Researcher: The target is a nucleotide-binding universal stress protein of the UspA family, from Lentzea.

Target sequence: MNSESHIVVGVDGSPAAKAALAWAVAEAKRTNASVLALSVCHLAPSADGGTDPFAEMHRRDLIAAVDALGTAADGVRIDQETPQGKAGPVLVERSADAAFLVVGGHGDHRSGVLVMSSVTTYCLRHARCSVVVIPAEGARHDGPLMLRPETPVR

Starting minibinder: SDWDRLVDDLIPALERVARAARGRAEYVIVHLRRRDGIPYLEAEVFDARDRRLVRLIVRVDGSVEAEN

Computed backbone of the complex, before any changes:
């Protein structure tokens, strides 16, 4: 019925990005949407036609993040890509026809204050769909992927 | 642009909401809206159980309205 619906999520390896990926997958599961997980590689100036070594590192990090979802990802199509470019512009371009663009609010999380990264702010200013912002770890004590150990276990 | 101003006004409002929520704010959905060609932002703040904690409306005149 809604087979063309998809959710774009930016994944940069941060705890906020892991939470953003988990949100996107859970929402896609509820709505029978697919997920496009993007780990955007900032352009390396030395590349002239060969394999981008940062792209391979981003790809491995992205695979690991998706694998960490475990059974939460069952039944959800997750396409994984490591495009080159500036994160904000790439995320906006790739989400133009998406239901949601999901990003972490991570930038400088201190003292539990929500901090908007420059990428998140760019996405808010330029996105052509609704934007889901997952707050930085310091502001959340019990987020889905960012629980702090707070009680000693015997 | 008008969107830049709207976002600039949204961010401190979200910070206030997150502080008032005492860590209960799990995520925010920001919708880009227009009424009669005039842009505004609707931000919905949710807890971990997908219950809406607050709805913010940010308008070009600088007003920020909050609704539970």
């Amino acid at each position: 019925m809604n087979s063309e619906s998809h959710i774009v999520v930016g994944v940069d390896g941060s705890p906020a990005a892991k939470a953003a990926l988990a949100w996107a997958v859970a929402e896609a599961k509820r709505t029978n949407a697919s997920v496009l997980a993007l780990s955007v590689c900032h352009l390396a100036p030395s590349a002239d036609g060969g394999t981008d070594p940062f792209a391979e590192m981003h790809r491995r990090d992205l695979i690991a993040a998706v694998d960490a979802l475990g059974t939460a990802a069952d039944g959800v199509r997750i396409d994984q890509e490591t495009p080159q470019g500036k994160a904000g512009p790439v995320l906006v371009e790739r989400s133009a026809d998406a239901a949601f663009l999901v990003v972490g609010g991570h930038g400088d999380h201190r003292s539990g204050v929500l901090v908007m990264s420059s990428v998140t702010t760019y996405c808010l200013r330029h996105a052509r769909c609704s934007v889901v912002v997952i707050p930085a770890e310091g502001a959340r004590h019990d987020g889905p992927l960012m629980l702090r150990p707070e009680t000693p276990v015997r | 642009s008008d969107w830049d101003r709207l976002v600039d006004d949204l961010i401190p409002a979200l910070e206030r909401v997150a502080r008032a929520a005492r860590g209960r704010a799990e995520y925010v959905i920001v919708h880009l809206r227009r009424r009669d060609g005039i842009p505004y932002l609707e931000a919905e703040v949710f807890d971990a159980r997908d219950r809406r904690l607050v709805r913010l409306i940010v308008r070009v005149d600088g007003s920020v309205e909050a609704e539970n």

Modeller: Every structure and binding effect discussed here is computed, not measured.

Researcher: Does predicted binding rise with threonine in place of the binder's Asp8?

Modeller: No, it falls. Asp8, on the binder's first helix, forms a salt bridge with target Arg125. The variant has no reliable placement on the target, but neutral threonine cannot keep that charge pairing, which probably explains the loss. The starting design remains the incumbent, the best so far and the basis for the next variant.

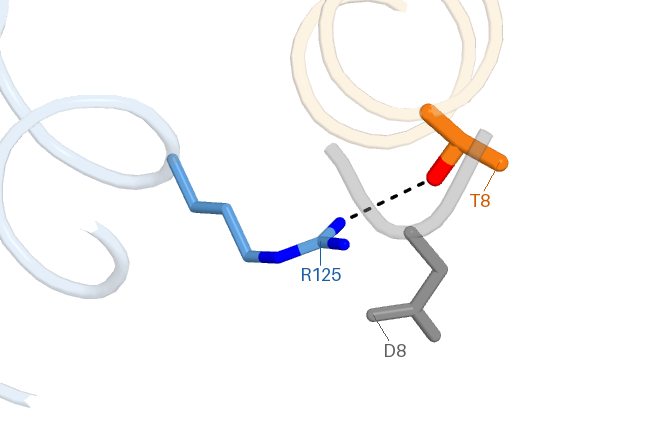
Threonine in place of Asp8 near target Arg125, with the old side chain gray, the new one orange and the target's residues blue. Here and below, any dashes link polar atoms that lie close in one sampled model; the discussion ignores those that don't recur across predictions.

Researcher: Briefly, what does asparagine in place of Ile29 do?

Modeller: It greatly impairs predicted binding. Ile29, on the binder's first strand, rests against target Phe100 and Val132. Asparagine is similar in size but polar, so it likely suits that hydrophobic surface poorly. No convincing complex emerges, and isoleucine stays.

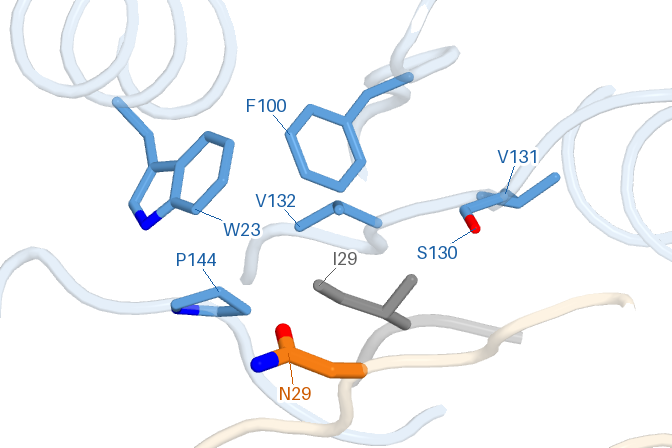
Asparagine in place of Ile29, with target residues including Trp23, Phe100 and Val132.

Researcher: Should I expect asparagine in place of Leu14 to leave binding intact, or change it?

Modeller: Expect a change for the worse. Leu14 lies on the first helix with no consistent target contact, and the variant's position is uncertain, so the contacts don't explain the drop. The incumbent stands.

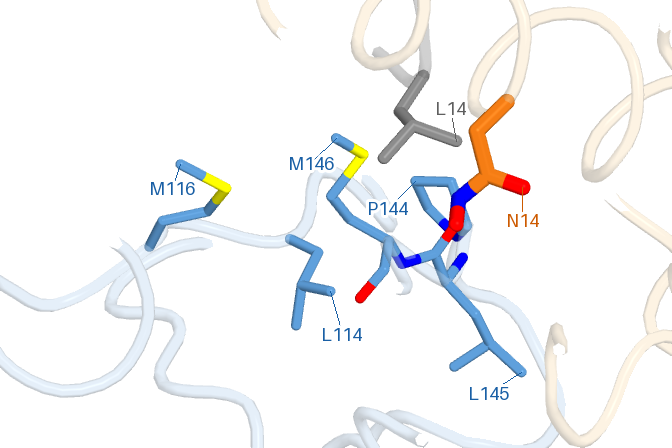
Asparagine in place of Leu14, with target residues including Leu114 and Met116.

Researcher: Does modelled binding rise with arginine in place of His31?

Modeller: No, it falls. His31, on the first strand, hydrogen-bonds to target Ser130. The variant cannot be placed with confidence; the longer, charged arginine may be unable to reproduce that bond's geometry. Histidine is retained.

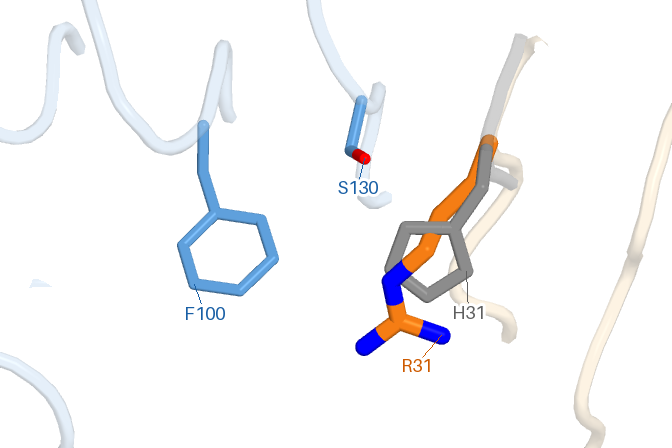
Arginine in place of His31, with target Phe100 and Ser130.

Researcher: In short, what is the effect of glycine in place of Arg22?

Modeller: It greatly improves predicted binding. Arg22 sits in a binder loop without a lasting target contact, while Gly22 only grazes target Ser111, and the binder settles differently. So faint a contact hardly explains the gain. Glycine may permit a backbone shape that seats the binder better. This variant becomes the incumbent.

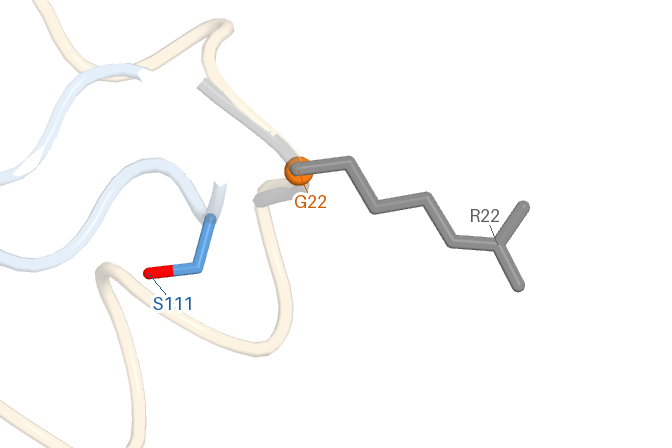
Glycine in place of Arg22 near target Ser111, with the old binder laid onto the new pose.

Researcher: Would phenylalanine in place of both Ile29 and Val30 leave predicted binding intact, or change it?

Modeller: Change it, much for the worse. In the incumbent, Ile29 contacts target Trp23 and Val132, while Val30 lies against target Leu124 and makes a backbone hydrogen bond with target Val131. The variant has no dependable bound arrangement. The rings may be too bulky for this strand pairing, though neither substitution can be blamed alone. Both are dropped.

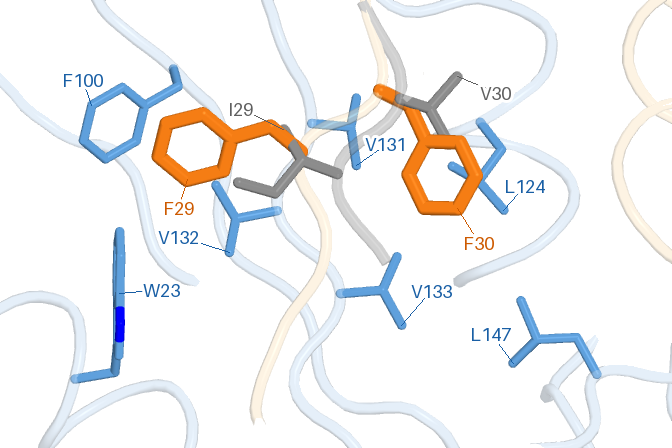
Phenylalanine in place of Ile29 and Val30, with target residues including Trp23, Leu124, Val131 and Val132.

Researcher: Tell me whether computed binding rises with proline in place of Val28.

Modeller: No, it falls sharply. Val28 joins the binder's first strand to target Val133 through a backbone hydrogen bond. Proline lacks an amide hydrogen and restricts the backbone, so it probably disrupts the pairing. No trustworthy complex appears, and valine stays.

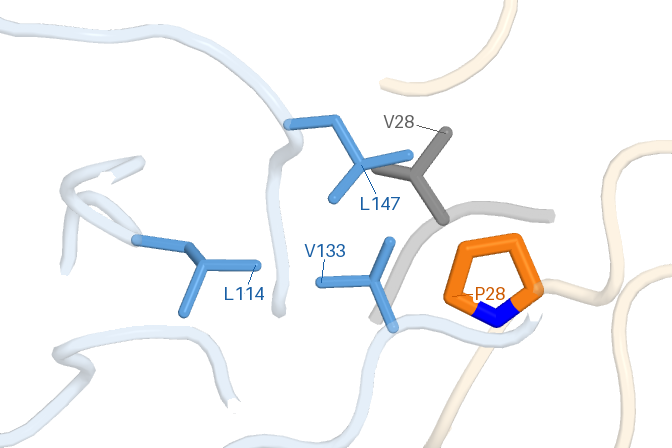
Proline in place of Val28, with target Leu114, Val133 and Leu147.

Researcher: Briefly, how does methionine in place of Ala25 fare?

Modeller: It greatly improves predicted binding. In the binder's loop, Ala25 only brushes target Pro135, whereas methionine packs against both Pro135 and Leu114. The binder shifts, and its Tyr27 gains contact with target Val132. The longer nonpolar side chain seems to reach a hydrophobic patch that alanine cannot cover. The new incumbent carries Gly22 and Met25.

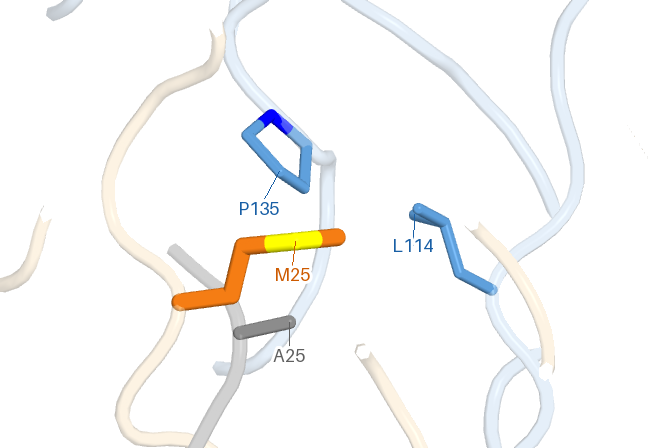
Methionine in place of Ala25, with target Leu114 and Pro135.

Researcher: Should I expect arginine in place of that Met25 to preserve binding, or change it?

Modeller: Expect it to worsen. Arginine leaves target Leu114 and Pro135 for Glu137 and Gly138. As the binder moves, its Ile29 gains packing with target Trp23 and its His31 with target Ser130, but its Tyr27 loses target Val132. The new contacts apparently do not make up for the hydrophobic patch. Methionine stays.

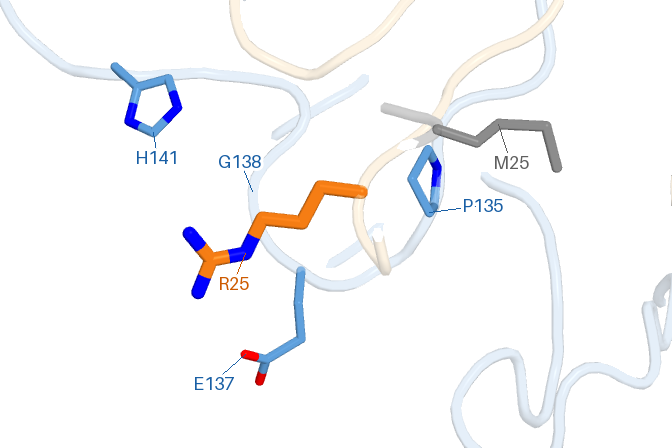
Arginine in place of Met25 near target Pro135, Glu137 and Gly138, with the old binder laid onto the new pose.

Researcher: With Gly22 and Met25 present, does predicted binding rise with arginine in place of His31?

Modeller: No, it falls steeply. His31 still hydrogen-bonds to target Ser130 in the incumbent, and the arginine variant again has no clear placement. A loss in both backgrounds suggests that arginine fits this site poorly. The incumbent is unchanged.

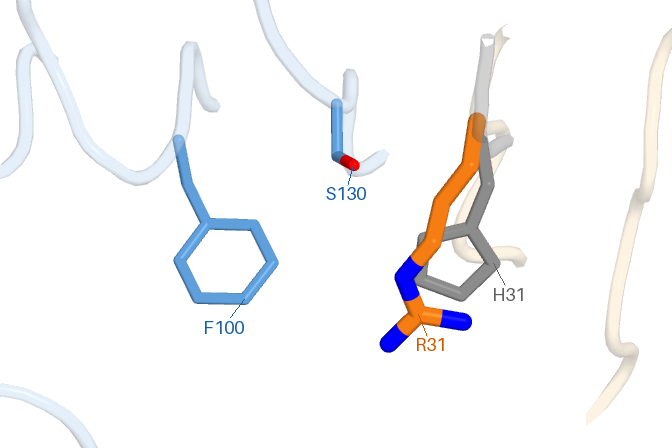
Arginine in place of His31 near target Phe100 and Ser130, with the variant laid onto the earlier design's pose.

Researcher: In brief, what about arginine in place of Trp3 together with proline in place of Leu32?

Modeller: The pair improves predicted binding. On the first helix, Trp3 scarcely reaches target Arg125; Arg3 packs against it and hydrogen-bonds to the backbone of target Leu124 and Ala127. On the first strand, Leu32 contacts target Arg128, whereas Pro32 contacts target Cys129. The binder shifts, and its His31 adds packing against target Ser130. Arginine's ability to donate hydrogen bonds to backbone carbonyls plausibly helps, but the credit cannot be divided. Both substitutions enter the incumbent.

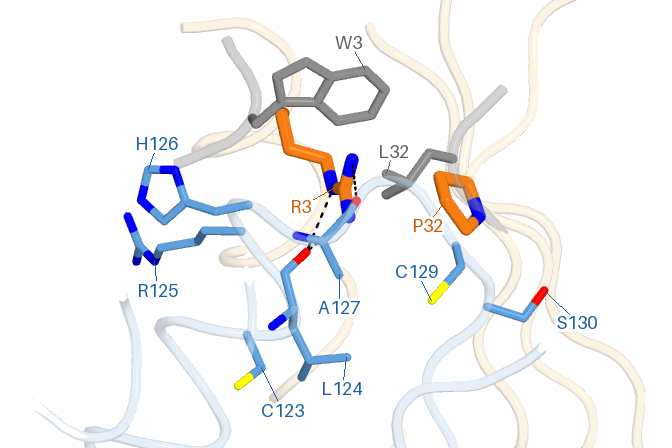
Arginine in place of Trp3 and proline in place of Leu32, with target residues including Leu124, Arg125, Ala127 and Cys129.

Researcher: Would leucine in place of Phe46 leave modelled binding intact, or change it?

Modeller: Leave it essentially intact. Neither side chain at this position on the second strand keeps contact with the target. Binder Met25 loses its packing against target Leu114, with no evident cost. The incumbent keeps phenylalanine.

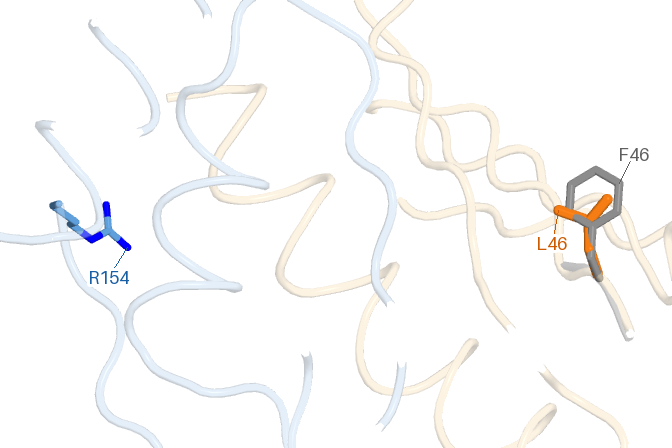
Leucine in place of Phe46, with target Arg154.

Researcher: Does predicted binding rise with proline in place of Leu14 and asparagine in place of Glu44?

Modeller: No, it stays about flat. Leu14 now skims target Leu114 and Met116, while Pro14 holds no contact. Position 44, on the second strand, has no regular target partner either way, and binder Glu15 gains contact with target Gly112. Proline usually strains a helix, and asparagine at 14 is unfavorable in the starting design; the contacts don't explain why this pair is tolerated. Neither is carried forward.

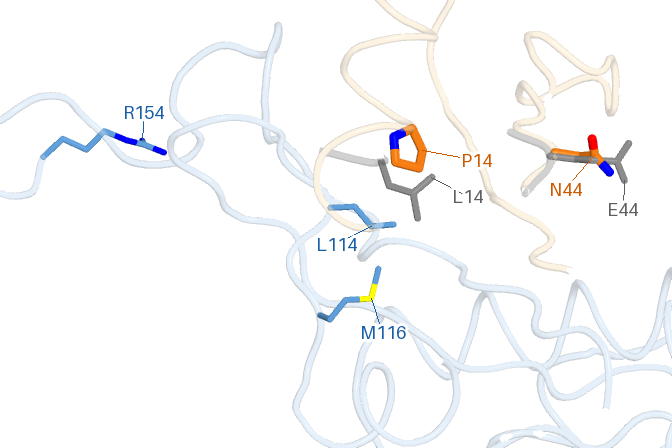
Proline in place of Leu14 and asparagine in place of Glu44, with target Leu114, Met116 and Arg154.

Researcher: Briefly, what does isoleucine in place of Val30 do?

Modeller: It has no clear effect on predicted binding. Isoleucine keeps the packing against target Leu124 and the backbone bond to target Val131. Both side chains are branched, nonpolar and well suited to strands, which likely makes them interchangeable here. Valine stays.

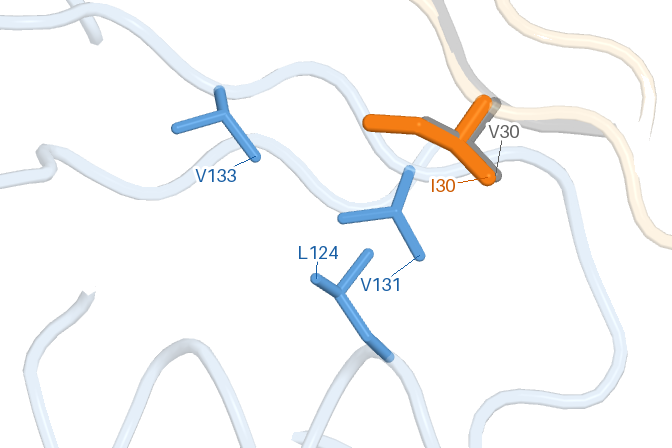
Isoleucine in place of Val30, with target Leu124, Val131 and Val133.

Researcher: Should I expect tryptophan in place of Ala48 to leave binding intact, or change it?

Modeller: Expect it to remain much the same. Ala48, in a binder loop, has no persistent target contact. Tryptophan reaches target Arg148, but that contact lies outside the main site and seems to add little. The incumbent stands.

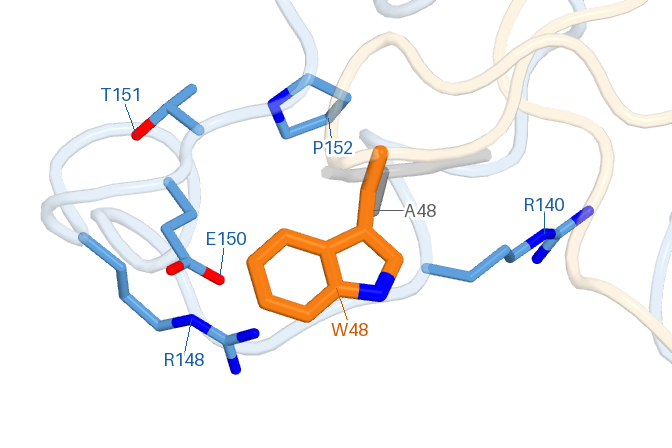
Tryptophan in place of Ala48, with target residues including Arg140 and Arg148.

Researcher: Tell me whether computed binding rises with alanine in place of Val28.

Modeller: No, it stays roughly level. Alanine preserves the backbone bond to target Val133. The binder repositions, with its Ala18 meeting target Leu114 and its Met25 trading Leu114 for target Pro135. Set beside the proline result, this suggests that the backbone matters more than the side chain at position 28. Valine is retained.

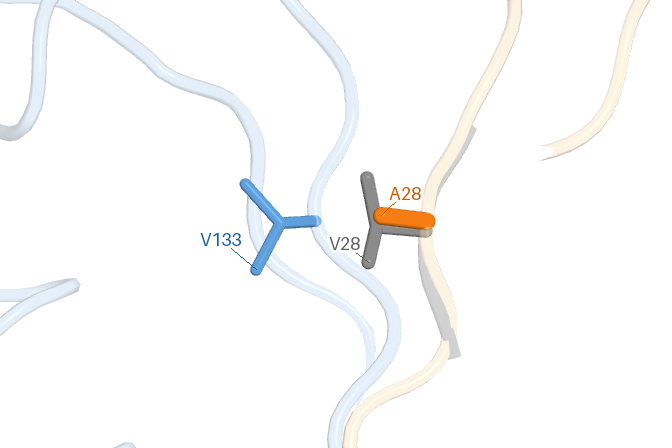
Alanine in place of Val28 near target Val133, with the old binder laid onto the new pose.

Researcher: In short, what comes of aspartate in place of Arg49?

Modeller: No appreciable effect on predicted binding. Neither residue in this binder loop engages the target consistently, which is probably why reversing the charge matters so little. Arginine stays.

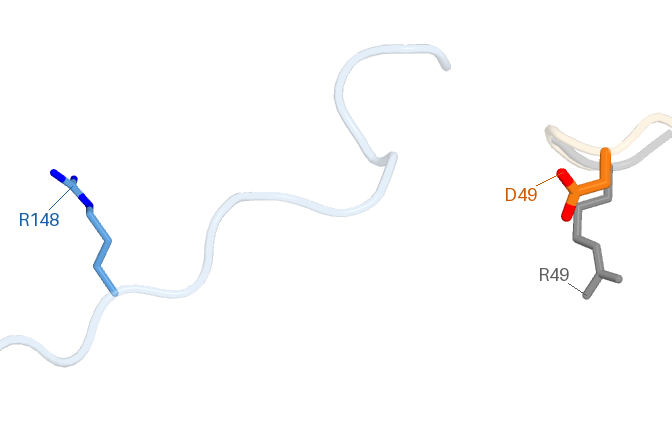
Aspartate in place of Arg49, with target Arg148.

Researcher: Would isoleucine in place of Glu15 preserve modelled binding, or change it?

Modeller: Preserve it, more or less. From the first helix, either residue only brushes target Leu114. The binder shifts and its Met25 picks up target Pro135, but isoleucine itself seems to bury too little surface to help. The incumbent holds.

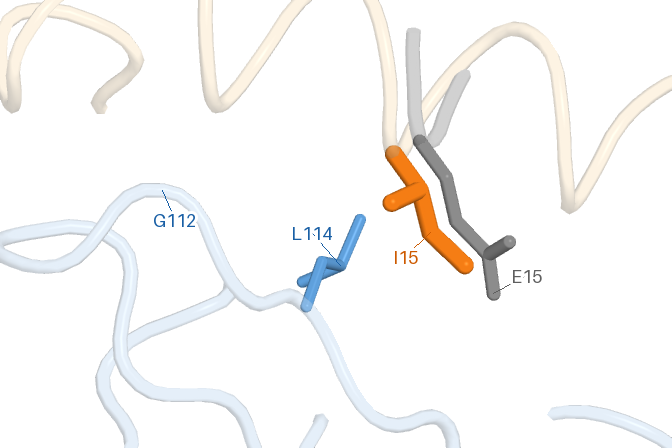
Isoleucine in place of Glu15, with target Gly112 and Leu114.

Researcher: Does predicted binding rise with valine in place of Pro32?

Modeller: No, it stays about flat. Pro32 rests against target Cys129, whereas valine keeps no regular contact and the binder moves. That packing therefore looks dispensable, which hints, without proving it, that Arg3 matters more in the earlier pair. Proline stays.

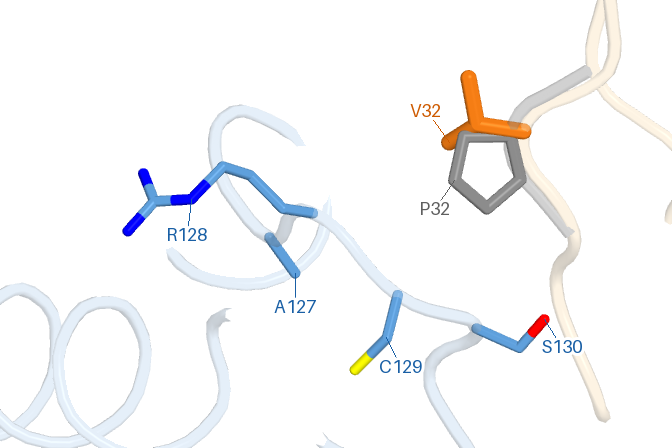
Valine in place of Pro32, with target Ala127, Arg128, Cys129 and Ser130.

Researcher: Which design is best overall?

Modeller: The one with arginine in place of Trp3, glycine in place of Arg22, methionine in place of Ala25 and proline in place of Leu32. It is predicted to bind far better than the start, and its interface is modelled with confidence.

Final sequence: SDRDRLVDDLIPALERVARAAGGRMEYVIVHPRRRDGIPYLEAEVFDARDRRLVRLIVRVDGSVEAEN

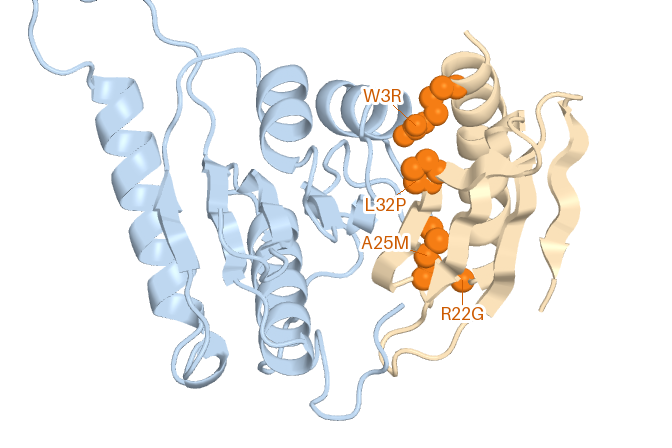
The whole final complex, with the target pale blue, the binder pale orange and the side chains that differ from the start as orange spheres.

Researcher: What does this target want from a binder?

Modeller: The predictions favor a strand whose backbone at binder positions 28 and 30 pairs with target Val133 and Val131. Valine or alanine serves at 28, and valine or isoleucine at 30. They also favor hydrophobic Ile29 against target Phe100 and Val132, and His31 bonded to target Ser130. Binder Tyr27 covers target Trp23 and Ile134, though no variant tests it.

On the helix, the favored arrangement surrounds target Arg125, with salt bridges from binder Asp4 and Asp8, while binder Arg3 bonds to the nearby target backbone. Nonpolar Val7 and Ile11 meet target Leu124 and Met116, respectively. Of these helix positions, only 8 is tested alone. In the binder's loop, the largest predicted gains come from glycine at 22 and from a long nonpolar side chain, methionine, at 25 near target Leu114 and Pro135.

The predictions disfavor proline at 28, asparagine at 14 or 29, paired phenylalanines at 29 and 30, arginine at 25 or 31, and threonine at 8. The substitutions at 46, 48 and 49, away from the main interface, make little predicted difference.